An antibody Fv against an archaeal thioredoxin

The starting design is an antibody Fv whose heavy chain (HC) does most of the gripping on an acidic, loop-rich face of an archaeal thioredoxin, with the light chain (LC) at one edge. All structures and binding changes here are computational predictions, not measurements.

Target: MLHLNSSNFYEVLNKYPLVVVDFWAEWCMPCRALEPILESIFKKYAGKAIFAKLNVDDEPEIASRGGITNIPTIIVYGNGKEVERFVGFSPFTIYGLEEALRRLSRW

Starting design: VH: QVQLVQSGAEVAKPGTSVKLSCKASGYTGKITGVQWVKQRPGQGLEWIGTIRPVLRKIGYAQKFQGKATLTADKSSKTVYMHLSSLASEDSAVYYCARRGGRGEKRILYWGQGTSVTVSS VL: DIVMTQSHLSMSTSLGDPVSITCKASQDIGIILAWYQQKPGQSPRRLIYSSSKRIIGVPDRFTGSGAGTDFTFTISSVQAEDLAVYYCQQGGNLVQTFGGGTKLEIK

The two are predicted to dock like this:
């Protein structure tokens, strides 16, 4: 998965029509548990969606602007704009993300 | 680089309180996380708590719940620790520490420490 | 709170010899573990994060390993300047507990 920072965050969101961003931190155990599940979903959507990560401790300004207060948070961006947001590690996050990707990747 | 400057030494009577400060200088970004650590003379490090203003989260060690209160002033880039109901066991050096940014490879910056002495 | 146990309060070694310091967590913390050095009269210094990742500028002789509950910090060839107390710290979730410390003495 792609690593985002202040130098590439907006570039990536503007370049690709469908981007999934995982907001995480190294101290977040649920974030660590979510990562292999996201890798599995990413493989299903290779060529259709960009999967990326943003470390909220490395990029506090981006995290603050996005209103990130709980991690993990997954935001789906369509054409550079937030279209879905999933908070926390749960089956609803996983199912919601897969459902959003099925709907949004038809194009 | 980031330099953490802590407030000066405190001498206090039992039963009173003190408020310690920790200010980052040379830093223009948001406060990501600041931890506070206690060390009594000749003893080990004790984690007190960590404040993360961006995530609006504060964690305390169970031992320090009700003893320590962490706050932050985002405009001055200053974090405070309030210690209540001081007793002799609260006499220690108190450090603050903050993680560096992305390019700093997870370096942890430490303040110089603030000595608190509780005596009658 | 997670208890971090360093089984040796002190260790004595000779210059040039290897030394290993252990740290045990009361529950699974993955790799969210850091190692610190505190020299006499100084603030602590982080050497290792995420169990095995060396902070930039830390000499190659300092290494860390382990996952789950059992962690090891090794100095491959002890130098005179390594006289210090060494601490582990777990950093999972919102709680960041230290071990009791291990004092390294050099003959």
């Amino acid at each position: 998965m792609l690593h985002l920072n202040s130098s590439n965050f907006y570039e990536v969101l503007n370049k690709y029509p469908l981007v999934v961003v995982d907001f995480w931190a190294e101290w977040c155990m649920p974030c660590r548990a979510l990562e292999p599940i996201l890798e599995s979903i990413f493989k299903k959507y290779a060529g259709k969606a960009i999967f990326a990560k943003l470390n909220v401790d490395d990029e506090p300004e981006i995290a603050s602007r996005g209103g990130i207060t709980n991690i993990p948070t997954i935001i789906v961006y369509g054409n550079g704009k937030e279209v879905e947001r999933f908070v926390g590690f749960s089956p609803f996050t996983i199912y919601g993300l897969e459902e959003a990707l099925r709907r949004l990747s038809r194009w | 680089q980031v330099q953490l400057v802590q407030s000066g030494a405190e001498v206090a009577k039992p039963g009173t309180s003190v408020k310690l400060s920790c200010k980052a200088s040379g830093y223009t970004g948001k406060i990501t996380g600041v931890q506070w650590v206690k060390q009594r003379p000749g003893q080990g490090l004790e984690w007190i708590g960590t404040i993360r203003p961006v995530l609006r989260k504060i964690g305390y060690a169970q031992k320090f719940q009700g003893k320590a209160t962490l706050t932050a002033d985002k405009s001055s880039k200053t974090v405070y620790m309030h210690l209540s109901s001081l007793a002799s066991e609260d006499s220690a050096v108190y450090y603050c520490a903050r993680r560096g940014g992305r390019g700093e490879k997870r370096i942890l910056y430490w303040g110089q420490g603030t000595s608190v002495t509780v005596s009658s | 709170d997670i208890v971090m146990t360093q089984s040796h309060l002190s260790m004595s070694t000779s210059l040039g010899d290897p030394v290993s310091i252990t740290c045990k967590a009361s529950q699974d913390i993955g790799i969210i573990l850091a190692w610190y050095q505190q020299k006499p009269g100084q603030s602590p210094r982080r050497l290792i994060y995420s169990s095995s990742k060396r902070i930039i500028g830390v000499p190659d002789r300092f290494t860390g390993s382990g996952a789950g509950t059992d962690f090891t910090f090794t100095i491959s060839s002890v130098q005179a300047e390594d006289l210090a107390v060494y601490y582990c710290q777990q950093g999972g979730n919102l709680v960041q507990t230290f071990g009791g410390g291990t004092k390294l003495e050099i003959k």

Numbering is sequential along each chain, and residues without an HC or LC label belong to the target. In CDR-H3, HC Arg99, Arg102 and Arg106 form salt bridges across Glu26, Asp58 and Glu59. The exposed Trp27 meets HC Arg52, HC Leu55, LC Ile32 and the backbone of LC Asn93, while HC Lys30 lies against Pro60, Glu61 and Ser64.

In the first trial, incorporating LC L94M is predicted to leave affinity about the same. This CDR-L3 leucine has no steady contact, and methionine reaches Trp27, but apparently to little benefit. Leucine stays.

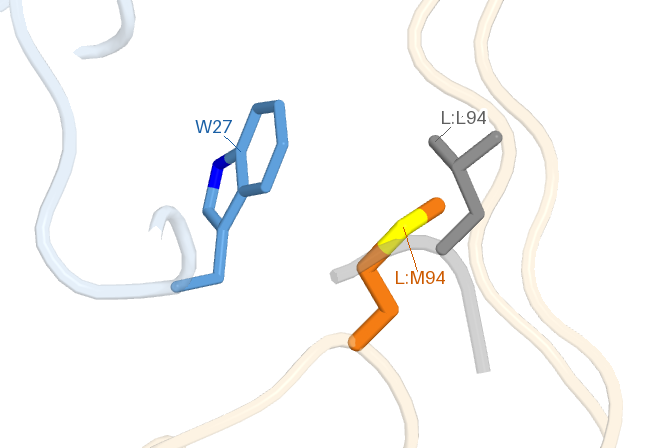
LC L94M beside Trp27, with the old side chain gray, the new one orange and target residues blue. Only one of the repeated predictions is pictured each time, with dashes for its possible hydrogen bonds; only those that persist from model to model count as bonds in the text.

HC R102P + LC I55V + LC G91L is predicted to improve binding and becomes the running best. Proline keeps contact with Asp58 but gives up Asn5 and the Glu59 salt bridge, LC Val55 is off the interface, and LC Leu91 only grazes Glu26 and Trp27. Nearby, LC Ile32 shifts from Trp27 and Met29 to Glu26 and Arg32, and the LC Gly92 backbone gains a hydrogen bond to Arg32. That resettling may explain the gain, though no single mutation can be credited.

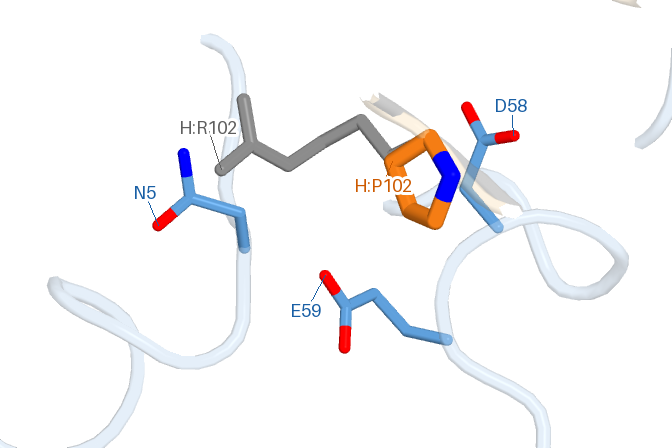
HC R102P with Asn5, Asp58 and Glu59.

The model places LC G92P far below the running best. Proline rests against Arg32, but the backbone hydrogen bond goes, as do the contacts of LC Ile32 with Arg32 and HC Lys57 with Asn70. The rigid ring probably denies CDR-L3 the shape that bond requires.

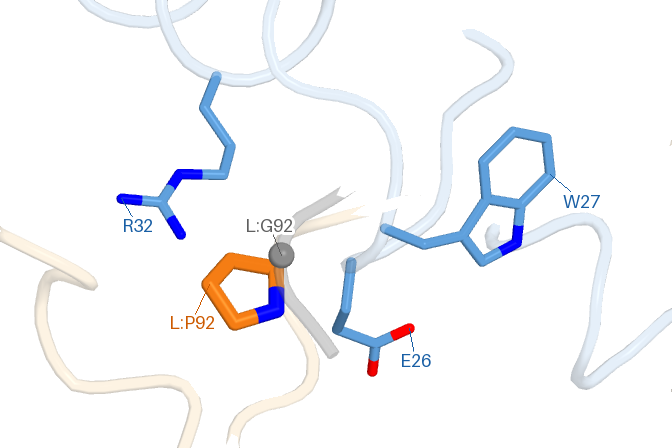
LC G92P with Glu26, Trp27 and Arg32.

Next comes HC R106W + LC D28E + LC L94P, predicted to be far looser than the running best. The model cannot settle on a pose, so there are no new contacts to read. Tryptophan cannot replace the salt bridges from HC Arg106 to Glu26 and Asp58, a plausible cause, although proline also replaces LC Leu94, which by now lies on Trp27.

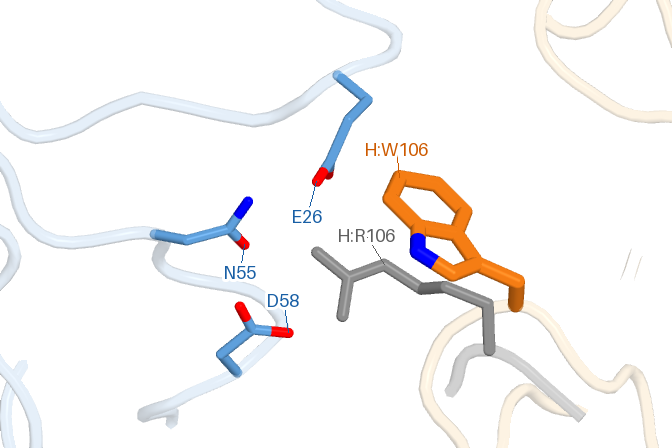
HC R106W with Glu26, Asn55 and Asp58.

Incorporating HC V54I + LC D28W + LC N93L is expected to reduce affinity sharply. Again no reliable pose emerges. HC Val54 touches Ser64, LC Asn93 skims Trp27 and LC Asp28 has no steady partner, so these modest contacts do not explain the loss.

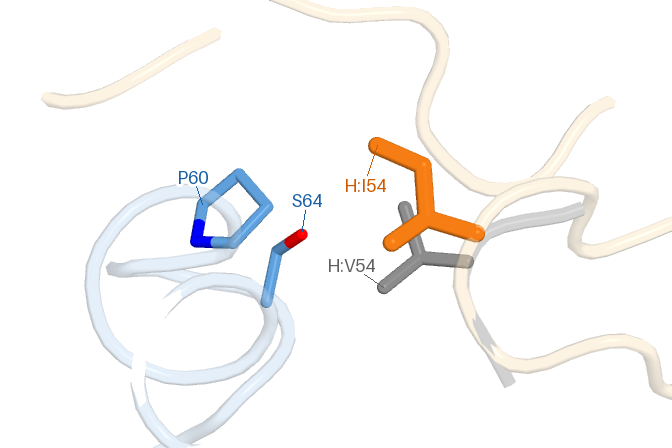
HC V54I near Pro60 and Ser64, with the variant laid onto the earlier design's pose.

HC G29D + HC V54L + HC K57Y makes little difference to predicted binding and is not kept. HC Leu54 moves from Ser64 to Pro60 and Glu61, HC Tyr57 trades the Asn70 hydrogen bond for packing on Trp27, and HC Asp29 stays marginal. HC Arg52 gains a salt bridge to Asp57, but HC Lys30 lets go of Glu61 and Ser64. The exchanges seem to cancel.

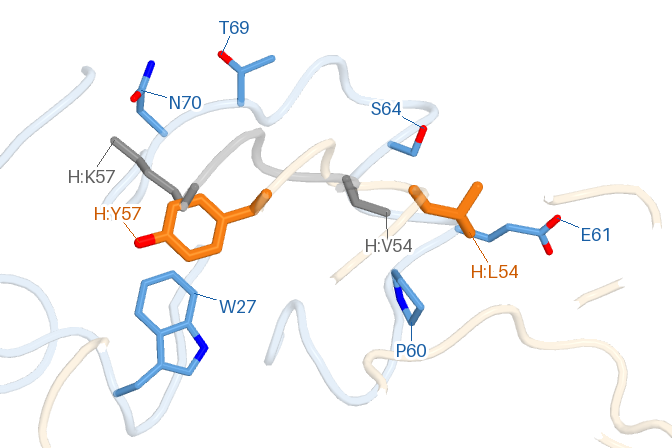
HC K57Y + HC V54L with Trp27, Pro60, Glu61, Ser64, Thr69 and Asn70.

The prediction for HC R99K + HC R106S + LC G92I falls far below the running best. HC Arg99 bridges Glu26, Asp57 and Asp58, whereas lysine holds only Asp58, and HC Ser106 makes no steady contact. Arginine's broad guanidinium group likely suits these clustered carboxylates better. LC Ile92 also loses the backbone bond to Arg32, so the blame may be shared.

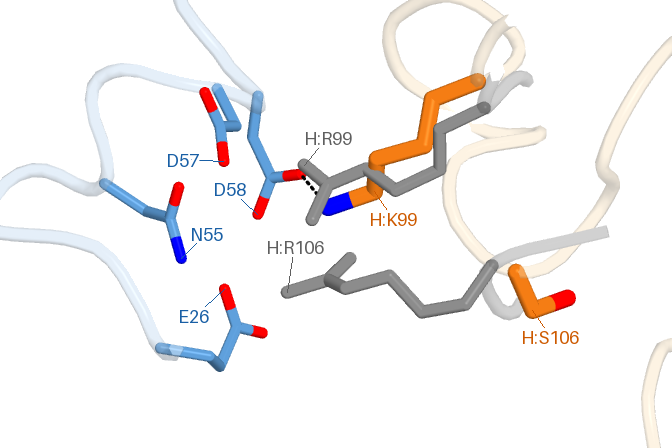
HC R99K + HC R106S with Glu26, Asn55, Asp57 and Asp58.

With HC L55F + LC I32L + LC L94G, modelled binding is much looser. HC Phe55 keeps leucine's contacts with Trp27, Ile68 and Thr69 and adds Val56, Asn70 and Ile71. LC Leu32 retains isoleucine's partners, while LC Gly94 loses Trp27 and may leave CDR-L3 too flexible. This trial alone cannot separate the effects.

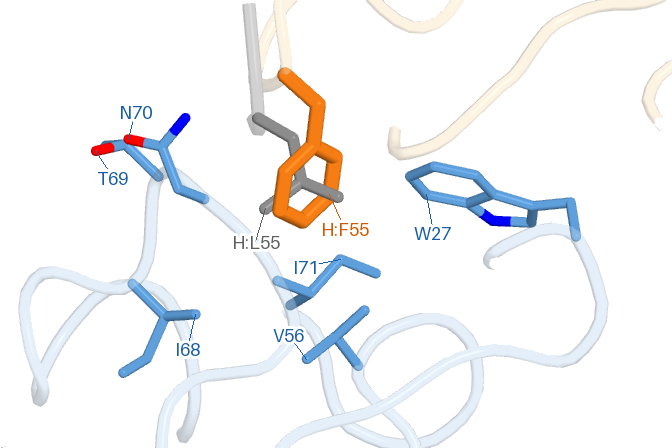
HC L55F with Trp27, Val56, Ile68, Thr69, Asn70 and Ile71.

Incorporating HC K30G + LC D28E + LC L91K is predicted to reduce affinity. Glycine loses the packing of HC Lys30 on Glu61 and Ser64, along with its backbone hydrogen bond to Glu61. That is the most visible cause, since LC Glu28 has no steady contact and LC Lys91 remains peripheral.

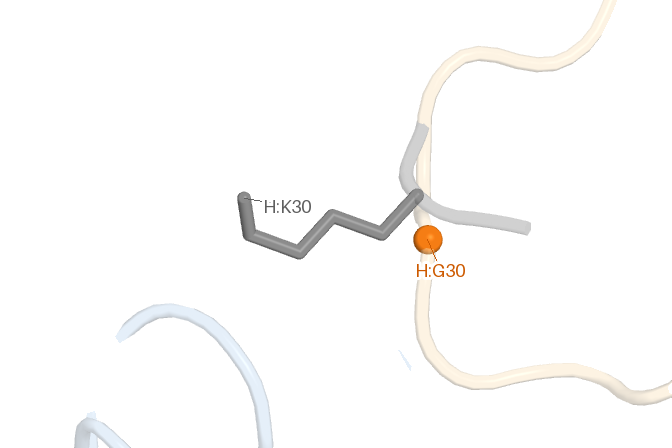
HC K30G, with the old binder laid onto the new pose and no target residue close enough to draw.

HC L55F on its own is expected to improve binding, making it the new running best. The ring again spreads across Trp27, Val56 and the stretch from Ile68 to Ile71, and seems to fill this largely hydrophobic patch better than leucine. The gain comes despite losing the bonds from HC Lys57 to Asn70 and HC Arg99 to Glu26. It also suggests that the earlier loss with phenylalanine involved one or both accompanying LC mutations.

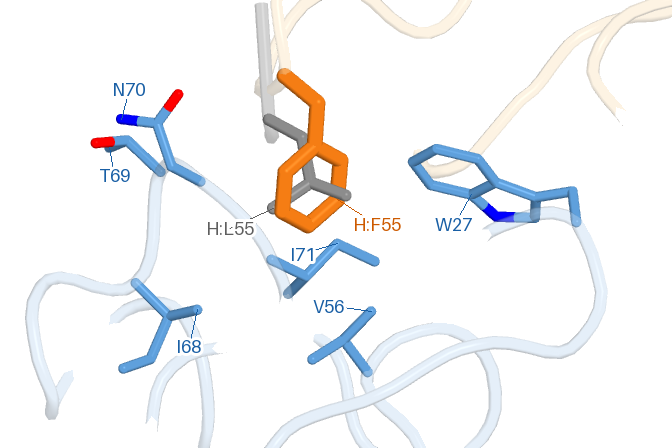
HC L55F against Trp27, Val56 and Ile68 through Ile71.

LC L91H comes out below the running best in the model. Leucine and histidine both merely brush Glu26 and Trp27, so the contacts offer no explanation. Leucine stays.

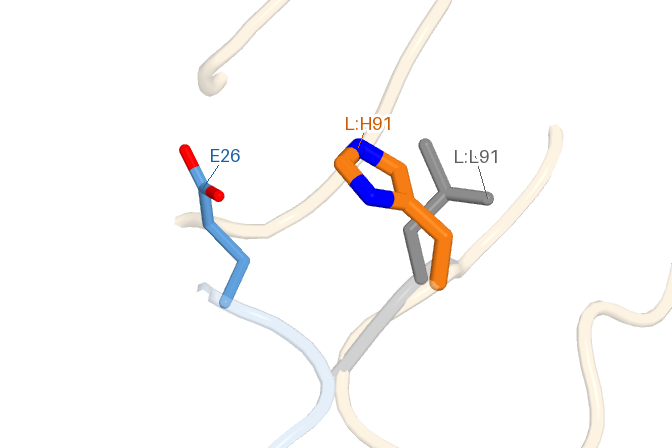
LC L91H near Glu26.

The next trial, HC R52Y + HC F55L + LC G92S, is predicted to be about level with the running best and is set aside. HC Leu55 gives up Val56 and Asn70, while HC Tyr52 keeps Trp27 and adds Asp57, which may help compensate. LC Ser92 preserves the backbone bond to Arg32, so that bond does not require glycine.

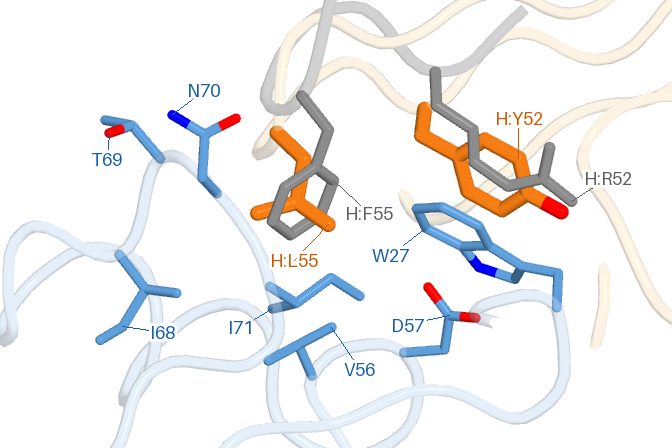
HC F55L + HC R52Y with Trp27, Val56, Asp57 and Ile68 through Ile71.

Incorporating HC F55G + HC R99Q + LC I32L is expected to weaken binding greatly. No dependable pose is found. Glycine strips the ring from the hydrophobic patch and glutamine removes the charge facing Asp57 and Asp58. Either could be costly, and a contribution from LC Leu32 cannot be excluded.

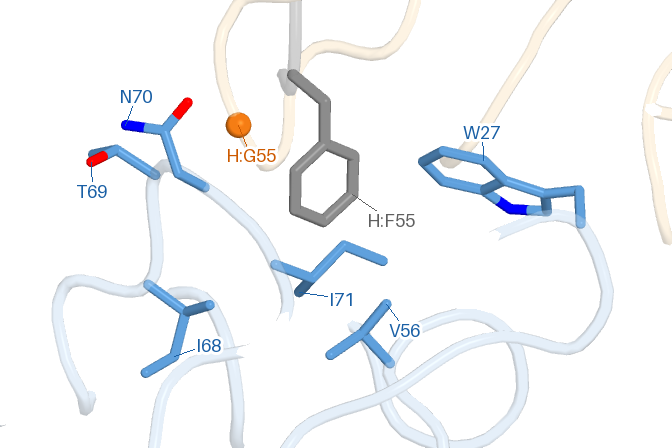
HC F55G with Trp27, Val56 and Ile68 through Ile71.

HC F55W + LC L91F + LC G92A is predicted to impair binding. Tryptophan covers phenylalanine's patch except for Asn70, LC Phe91 comes to rest on Glu26, and LC Ala92 keeps the Arg32 bond. The larger rings may fit less comfortably, but the contacts identify no clear cause.

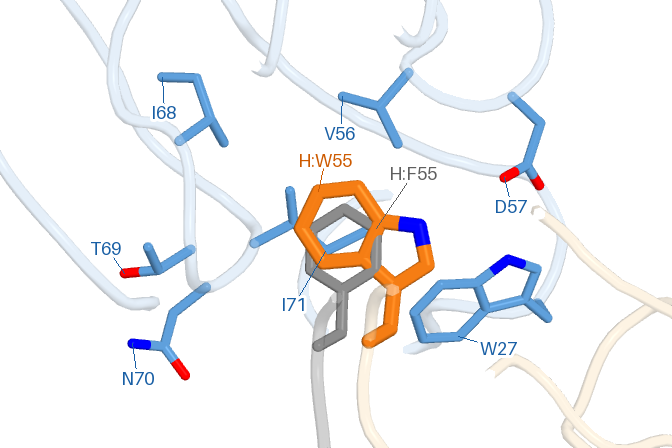
HC F55W with Trp27, Val56, Asp57 and Ile68 through Ile71.

The model puts HC G101T + HC P102R + LC G92S above the running best, and these mutations are kept. Threonine packs on Pro60, where glycine made no steady contact. HC Pro102 only leans on Glu59, whereas the restored arginine forms a salt bridge with it, packs on Asn5 and Asp58, and hydrogen-bonds to Ser6 and, backbone to backbone, Asp58. LC Ser92 still holds Arg32, and HC Thr32 and Arg99 gain hydrogen bonds to Asp57. A better-seated CDR-H3 is the likely reason, though the mutations are not isolated.

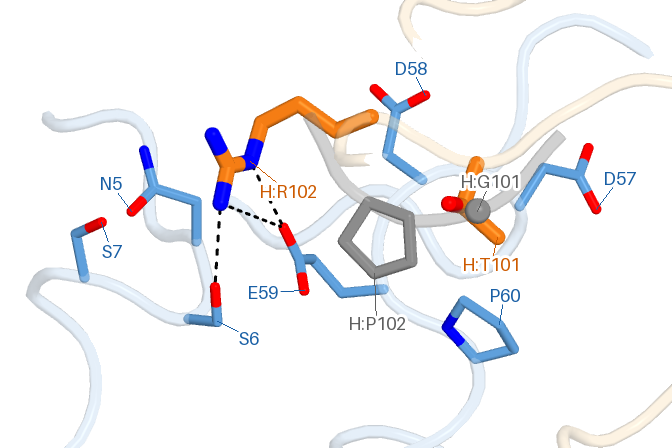
HC P102R + HC G101T with Asn5, Ser6, Ser7, Asp57, Asp58, Glu59 and Pro60.

This is the best design overall, with a confidently modelled interface and far better predicted binding than the start. Its net mutations are HC L55F + HC G101T + LC I55V + LC G91L + LC G92S.

Final design: VH: QVQLVQSGAEVAKPGTSVKLSCKASGYTGKITGVQWVKQRPGQGLEWIGTIRPVFRKIGYAQKFQGKATLTADKSSKTVYMHLSSLASEDSAVYYCARRGTRGEKRILYWGQGTSVTVSS VL: DIVMTQSHLSMSTSLGDPVSITCKASQDIGIILAWYQQKPGQSPRRLIYSSSKRVIGVPDRFTGSGAGTDFTFTISSVQAEDLAVYYCQQLSNLVQTFGGGTKLEIK

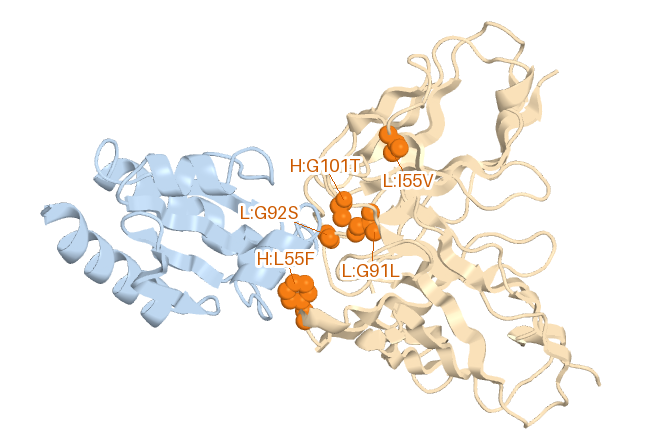
The final complex, with the target pale blue, the binder pale orange and side chains that differ from the start as orange spheres.

Against this target, the predictions favor arginines at HC 99 and 106 for the acidic cluster of Glu26, Asp57 and Asp58, and phenylalanine at HC 55 for the patch by Trp27, the only gain traced to a single mutation. The best design also has HC Thr101 on Pro60, HC Arg102 on Glu59 and HC Lys30 along Glu61 and Ser64. On the light chain, the model favors Ile32, leucines at 91 and 94, and a small residue at 92 that preserves the backbone bond to Arg32. It disfavors proline at LC 92 and histidine at LC 91 and, on the weaker evidence of combined mutations, replacing HC Arg99 or Arg106, or cutting HC 30, HC 55 or LC 94 back to glycine.